The target is a phage tail assembly protein from Desulfurobacteriaceae.

Target sequence: MEKEITLPVSKQKVKVKALTGAQVAQLPFDLELEVNKAAKEGRFLHPEHQAQIAKVLGFNPEELHYLDMRAVVDAVIGLTLVPDFLERSSEPPASSQSSQRS

Starting minibinder sequence: SDEEVVDQLRDLVESLSEDNEELEDKADDIADVFLDEDVGSIKELIAEFDEVAVKALANVPGPEQHALPKRVSEVEDRLAEEYEERAARAQ

Folding the sequences together gives this model.
């Protein structure tokens, strides 16, 4: 799955795709855990974690402006975790708490 | 310490933009939390600061475009950490 985005600083168009399971496993941190923790704290993912994601994707984080890197990582996380898709694609089969979503 | 992180924040603001009142106002709001015990808003203030800093970063010339974003993140982390420590003492 690919998505094309326009970087906010460089104005370059780049194509990004979801991380594979192998790429997620190679990260020196738990992607879902850190994304959720940052969201609960009202912040975006830490730049060191963003740089590690960018490197796994084949970008050079030293050559990206921070905001461009942030935009790439945000798009990749959305494709990888797909929180809106998971919310709508199907109801979880466990019935104990999925009866009232939203 | 609180004074050190506030000093780092103000130095960062000067590096991002010489004359950006909006950025300075956001930094002052954050400094007030650390110096005046304003509670419960640091996450929103950091997010608001980050948004204004993003606009300032877009105008930063190439030599600073890698160092300043890292400094922004480091200062924001320090602010969050120092706030958590203060909140824990105040309960």
């Amino acid at each position: 799955m690919e998505k094309e985005i326009t970087l906010p600083v460089s104005k370059q168009k780049v194509k990004v795709k979801a991380l594979t399971g192998a790429q997620v496993a190679q990260l020196p941190f738990d992607l879902e855990l850190e994304v959720n923790k940052a969201a609960k704290e009202g912040r975006f993912l830490h730049p060191e974690h963003q740089a590690q994601i960018a490197k796994v994707l084949g970008f050079n984080p030293e050559e990206l402006h921070y905001l461009d890197m942030r935009a790439v990582v945000d798009a990749v996380i959305g494709l990888t975790l797909v929180p809106d898709f998971l919310e709508r694609s199907s109801e979880p089969p466990a019935s104990s708490q999925s009866s009232q979503r939203s | 310490s609180d004074e050190e992180v506030v000093d780092q924040l103000r130095d960062l603001v000067e590096s991002l933009s010489e004359d950006n009142e909006e950025l300075e106002d956001k930094a002052d709001d954050i400094a007030d939390v650390f110096l005046d015990e304003d509670v419960g808003s640091i996450k929103e203030l950091i997010a608001e600061f980050d948004e204004v800093a993003v606009k300032a970063l877009a105008n930063v010339p190439g030599p600073e475009q890698h160092a300043l974003p890292k400094r922004v993140s480091e200062v924001e982390d320090r602010l969050a950490e120092e706030y958590e420590e203060r909140a824990a003492r105040a309960q």

All structures and binding outcomes described here are computed, and none has been measured.

Round 1 makes the edit P69→L in binder helix 4, where the proline rests against target Y66. Against the starting design, the edit is predicted to give a poorer binder, and it is dropped. The variant cannot be placed reliably on the target; one possible reason is that the space beside Y66 is too tight for leucine.

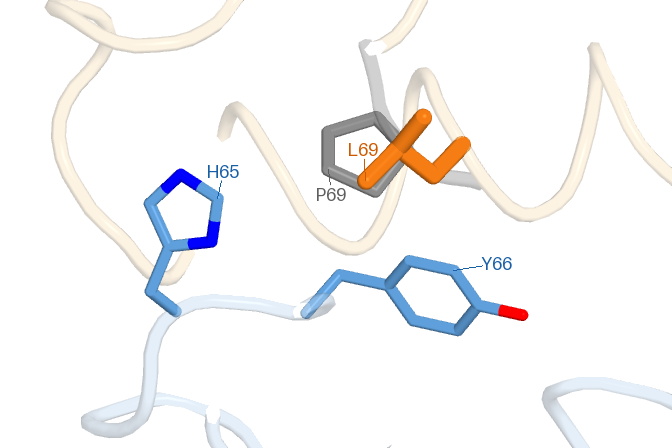
P69→L beside target H65 and Y66, with the old side chain gray, the new one orange and target residues blue. Only one of the repeated predictions is pictured each time, with dashes for its possible hydrogen bonds; a bond that most other predictions lack is treated as absent in the text.

Round 2 tries A80→D in helix 4, replacing an alanine with no consistent target contact. The binder bearing it is expected to stick less well than the starting design, which stays. No dependable complex emerges. Position 80 lies near target E41 in related models, so repulsion between the acids is plausible.

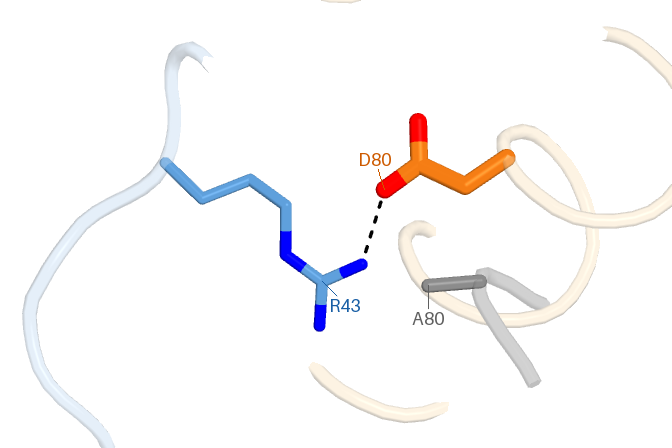
A80→D with target R43.

Round 3 combines A47→G in helix 3 with S73→A and E76→W in helix 4. The serine lies against target P47, while the alanine and glutamate graze target G42 and R43, respectively. The variant is predicted to be less able to bind than the starting design and is discarded. Its placement is uncertain, and no single edit can be blamed.

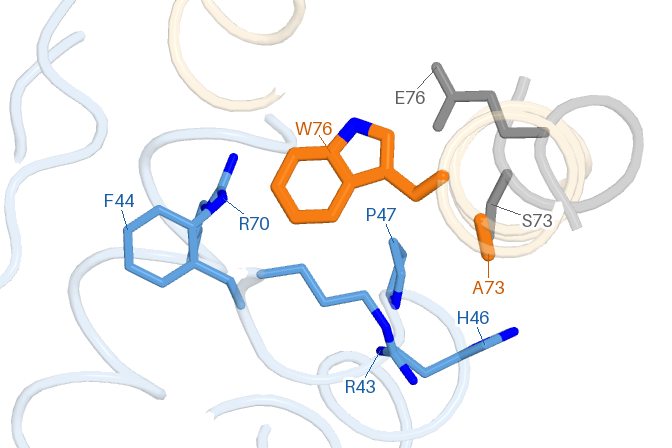
S73→A and E76→W with target R43, F44, H46, P47 and R70.

Round 4 makes Q65→S in helix 4, where the glutamine leans on target H65. Against the starting design, this is predicted to give a better binder, which becomes the working design. Serine keeps the H65 contact and adds a hydrogen bond to the backbone of target Y66. The backbone of binder V60 now bonds to H65, while binder H66 meets Y66 and moves a hydrogen bond from the backbone of target E62 to that of P61. The shorter polar side chain probably lets this region settle closer.

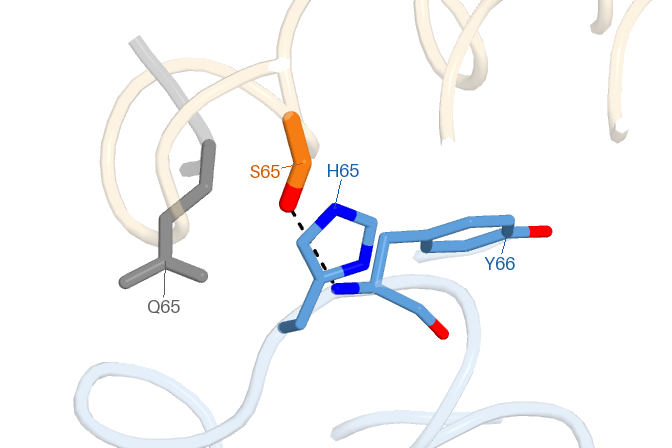
Q65→S with target H65 and Y66.

Round 5 introduces V54→E and A58→I in helix 3, with H66→W and K70→V in helix 4. The valine contacts target L67, the alanine brushes H65 and L67, and the lysine brushes P47. The histidine lies against target Y66 and M69 and hydrogen-bonds to the backbone of P61 and L64. The binder bearing these edits is expected to stick far less well than the working design and is set aside. It has no reliable bound arrangement, though a charge beside hydrophobic L67 could contribute to the loss.

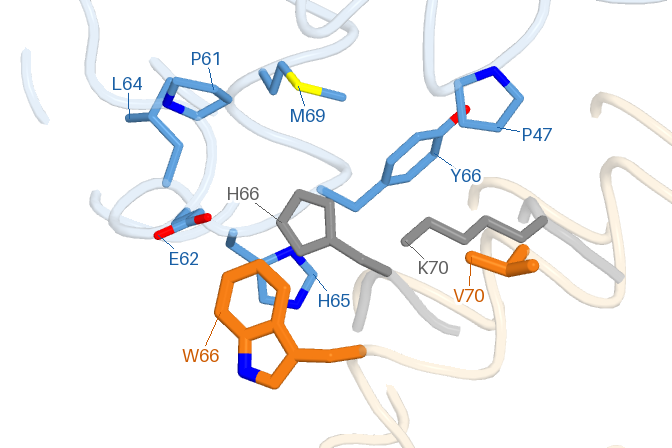
H66→W and K70→V, laid onto the earlier design's pose, with target P47, P61, E62, L64, H65, Y66 and M69.

Round 6 tries I46→K and V54→L in helix 3, together with S65→K. The isoleucine touches target R43, the valine L67, and the serine H65 and the Y66 backbone. The variant is predicted to be far less able to bind than the working design and is not kept. Its contacts cannot be assigned, but lysine at 46 may repel R43, and lysine at 65 removes the serine's hydrogen-bonding hydroxyl.

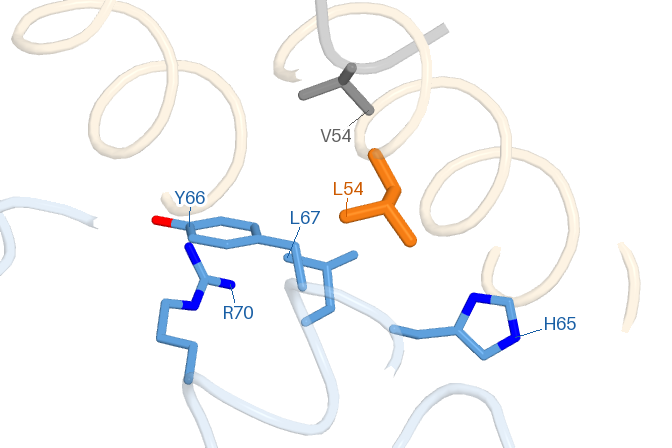
V54→L with target H65, Y66, L67 and R70.

Round 7 pairs D50→E and A58→V in helix 3 with G62→I and S73→G in helix 4. The serine rests on target P47. The others make only glancing target contacts in this model: the aspartate with F44 and R70, the alanine with H65 and L67, and the glycine with L64 and H65. Against the working design, the edits are predicted to leave a far poorer binder, and they are dropped. Without a trustworthy complex, the cause remains open.

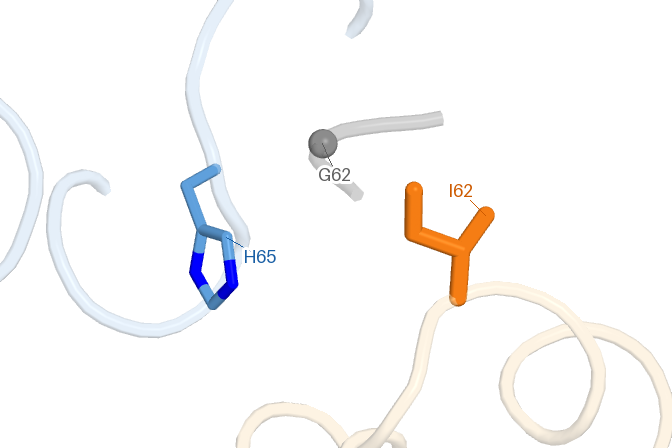
G62→I, laid onto the earlier design's pose, with target H65.

Round 8 makes A58→E, H66→I, P69→G and A80→V. Binder A58 skims target H65 and L67, binder P69 meets target Y66, and binder A80 meets target E41. The histidine bonds to the target backbone at P61 and L64 and touches Y66 and M69. The binder bearing these edits is expected to stick far better than the working design, and all four are carried forward.

The glutamate now lies against target L67, the isoleucine against E62 and Y66, and the valine against E41, while the glycine only grazes P47 and Y66. Binder A47 gains contact with target G42, and binder E76 loses target R43. A hydrophobic residue at 66 with less bulk at 69 may fit around Y66 well enough to offset the lost hydrogen bonds, although no edit is tested alone.

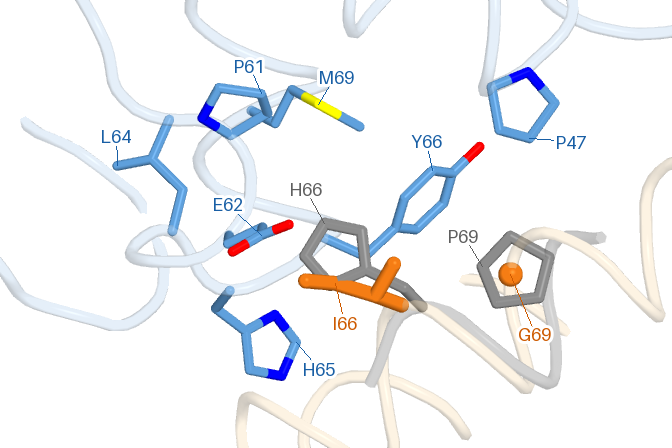
H66→I and P69→G with target P47, P61, E62, L64, H65, Y66 and M69.

Round 9 introduces I46→N, D50→H and G62→R. The isoleucine touches target G42, the aspartate forms a salt bridge with R70, and the glycine scarcely reaches H65. The variant is predicted to be less able to bind than the working design, which stands.

The asparagine keeps target G42 and bonds to the E41 backbone, and the histidine touches F44 and hydrogen-bonds to R70. The arginine bonds to the backbone of target E62 and lies along E63, L64 and H65. Binder E76 regains target R43, but binder V54 leaves target L67. The added contacts may not repay the loss of the salt bridge and that hydrophobic packing.

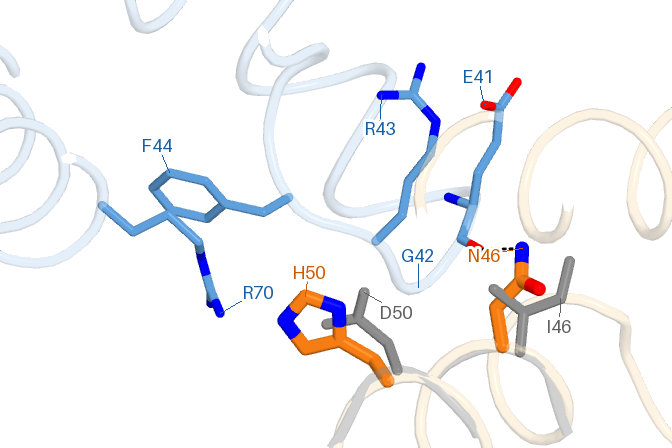
D50→H and I46→N with target E41, G42, R43, F44 and R70.

Round 10 tries E58→L, the loop edit V60→L, and D77→W in helix 4. The glutamate contacts target L67, and the valine's backbone bonds to H65. The aspartate makes a salt bridge with target R43 and touches and hydrogen-bonds to H46, though it sits near the like-charged E41. Against the working design, the edits are predicted to give a far poorer binder and are discarded. Both leucines preserve the earlier contacts, whereas tryptophan finds no lasting partner and binder A47 loses target G42. Removal of the aspartate's polar interactions is the likeliest cause, though it is not isolated.

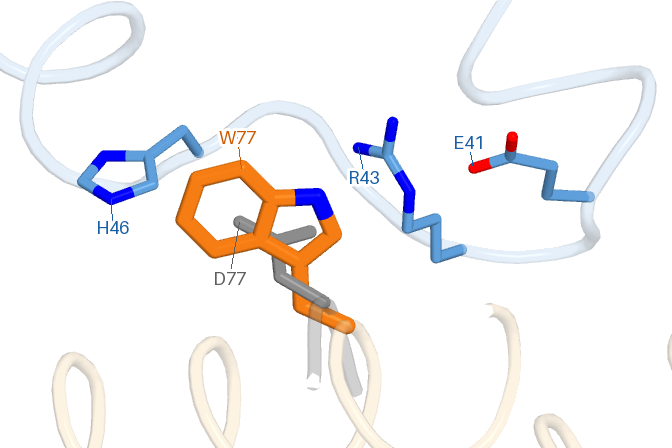
D77→W with target E41, R43 and H46.

Round 11 makes I66→V, G69→A, K70→R and L79→M, all in helix 4. The isoleucine touches target E62 and Y66, the glycine brushes P47 and Y66, the lysine rests on P47, and the leucine has no stable partner. The binder bearing them is expected to stick less well than the working design and is dropped.

Valine and alanine both meet target Y66, arginine keeps P47 and adds a salt bridge to E48, and methionine stays unengaged. Binder K43 reaches target G42 and binder S73 bonds to target R43, but binder D77 loses target H46. That loss, or reduced packing at 66, may outweigh the gains.

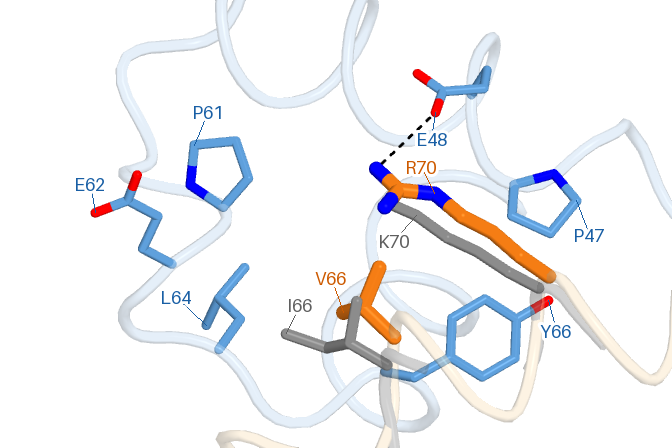
I66→V and K70→R with target P47, E48, P61, E62, L64 and Y66.

Round 12 combines L57→W in helix 3 with I66→Y, K70→S and D77→T. The leucine touches target Y66 and bonds through its backbone to H65. The isoleucine meets target E62 and Y66, the lysine P47, and the aspartate R43 and H46. The variant is predicted to be far less able to bind than the working design and is set aside. No clear binding mode emerges; two large rings may crowd target Y66, and threonine cannot replace the salt bridge.

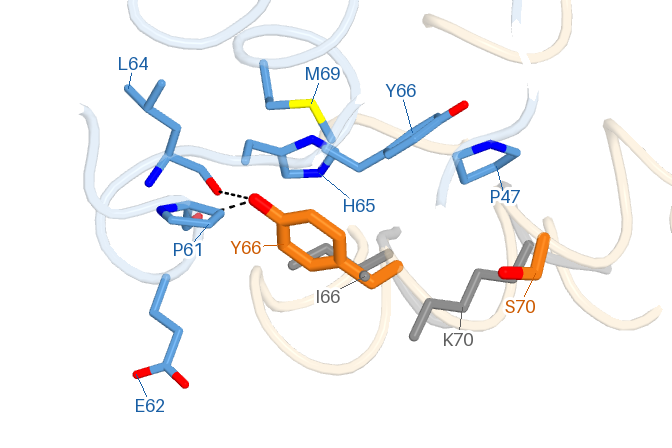
I66→Y and K70→S with target P47, P61, E62, L64, H65, Y66 and M69.

Round 13 makes N59→Q in helix 3, V60→L in the loop and E84→K in helix 4. Only the valine has a regular target contact, its backbone bond to H65. Against the working design, the edits are predicted to give a better binder, and all three are kept. Glutamine remains unengaged, leucine retains the bond, and lysine lies against target E41 in a salt bridge. Binder K43, D50 and E76 gain packing with target G42, F44 and R43, respectively. Binder A47 loses G42, and binder D77 is no longer close to E41. The charge reversal at 84 is a plausible but unproven source of the gain.

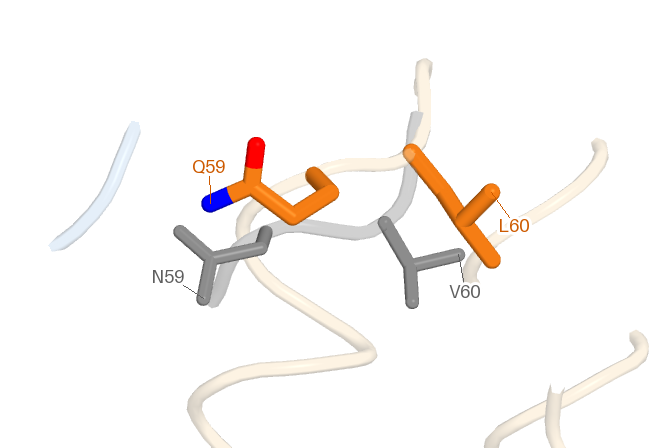
V60→L and N59→Q, with no target residue close enough to be drawn.

Round 14 tries V54→L, L60→T, I66→M and K84→I, at residues that engage target L67, H65, Y66 and E41, respectively. The binder bearing them is expected to stick far less well than the working design and is discarded. The new leucine meets target F44 and R70 instead of L67, threonine keeps the backbone bond, and methionine spans P61, Y66 and M69. Isoleucine touches E41 without a salt bridge. Binder K43 and I46 lose their packing, while binder E76 gains packing with target F44. Losing the charge pair and the L67 contact may both matter.

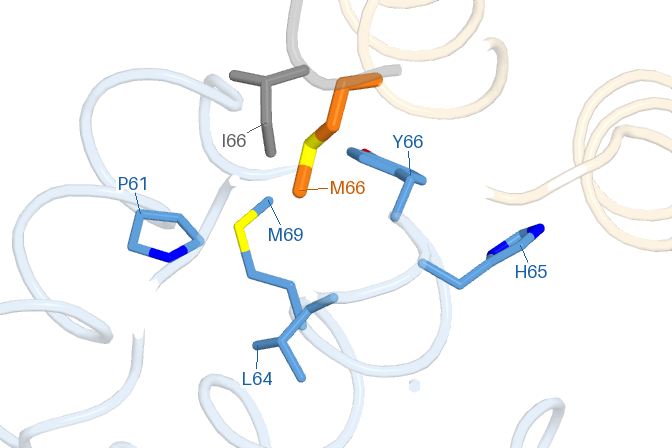
I66→M with target P61, L64, H65, Y66 and M69.

Round 15 introduces I46→M, V80→A and, in helix 4, R89→A. The isoleucine covers target G42 and R43, the valine touches E41, and the arginine has no consistent contact. The variant is predicted to be less able to bind than the working design and is not kept. Methionine retains only G42, alanine at 80 still meets E41, and position 89 stays free. Binder K43 loses G42, binder D50 and E76 lose contacts with target F44, and binder D77 again nears E41. A looser fit along this target segment may be responsible.

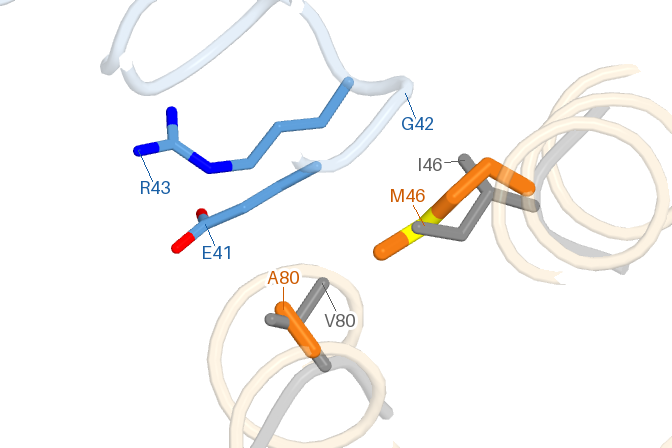
I46→M and V80→A with target E41, G42 and R43.

Round 16 makes N20→K and E37→Q at loop positions without lasting target contacts, and I42→L in helix 3, where the isoleucine grazes target E41. Against the working design, the edits are predicted to leave a poorer binder and are dropped. Leucine rests more fully on E41, the loop residues remain unengaged, and binder E76 loses its hydrogen bond to the backbone of target F44. These small changes do not clearly explain the result.

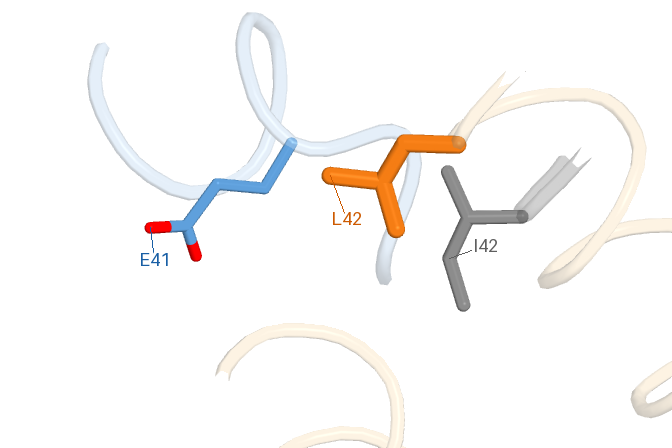
I42→L with target E41, the old binder laid onto the new pose.

The best design overall comes from round 13 and is predicted to bind far better than the start. It carries A58→E, N59→Q, V60→L, Q65→S, H66→I, P69→G, A80→V and E84→K.

Final sequence: SDEEVVDQLRDLVESLSEDNEELEDKADDIADVFLDEDVGSIKELIAEFDEVAVKALEQLPGPESIALGKRVSEVEDRLVEEYKERAARAQ

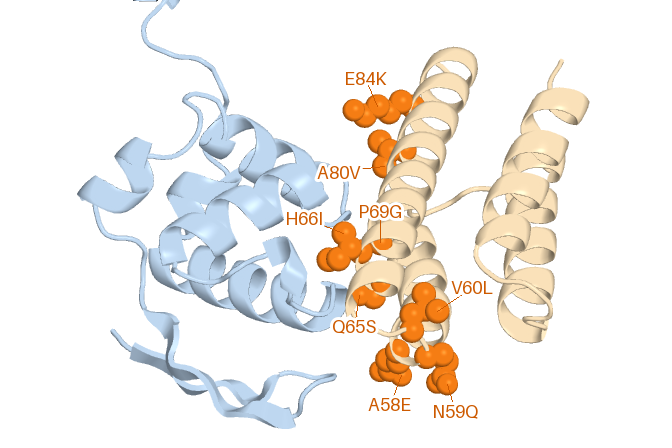
The final complex, with the target pale blue, the binder pale orange and side chains that differ from the start as orange spheres.

The predictions favor a binder whose helices 3 and 4 fit closely around target H65, Y66 and L67. That means serine at 65, the only gain traced to a single edit, moderately sized hydrophobic side chains at binder V54, L57 and I66, and little bulk at 69. The binder backbone at 57 and 60 supplies hydrogen bonds to H65.

They also favor complementary charges: aspartates at 50 and 77 for target R70 and R43, and lysine at 84 for target E41. Binder K43, I46, K70, S73, E76 and V80 add packing along the target stretch from E41 to P47. The models disfavor leucine at 69 and aspartate at 80. Less certainly, since the edits come in groups, they disfavor large aromatics at 57, 66 or 77, replacing I46 or V54, and trading an existing salt bridge for additional contacts.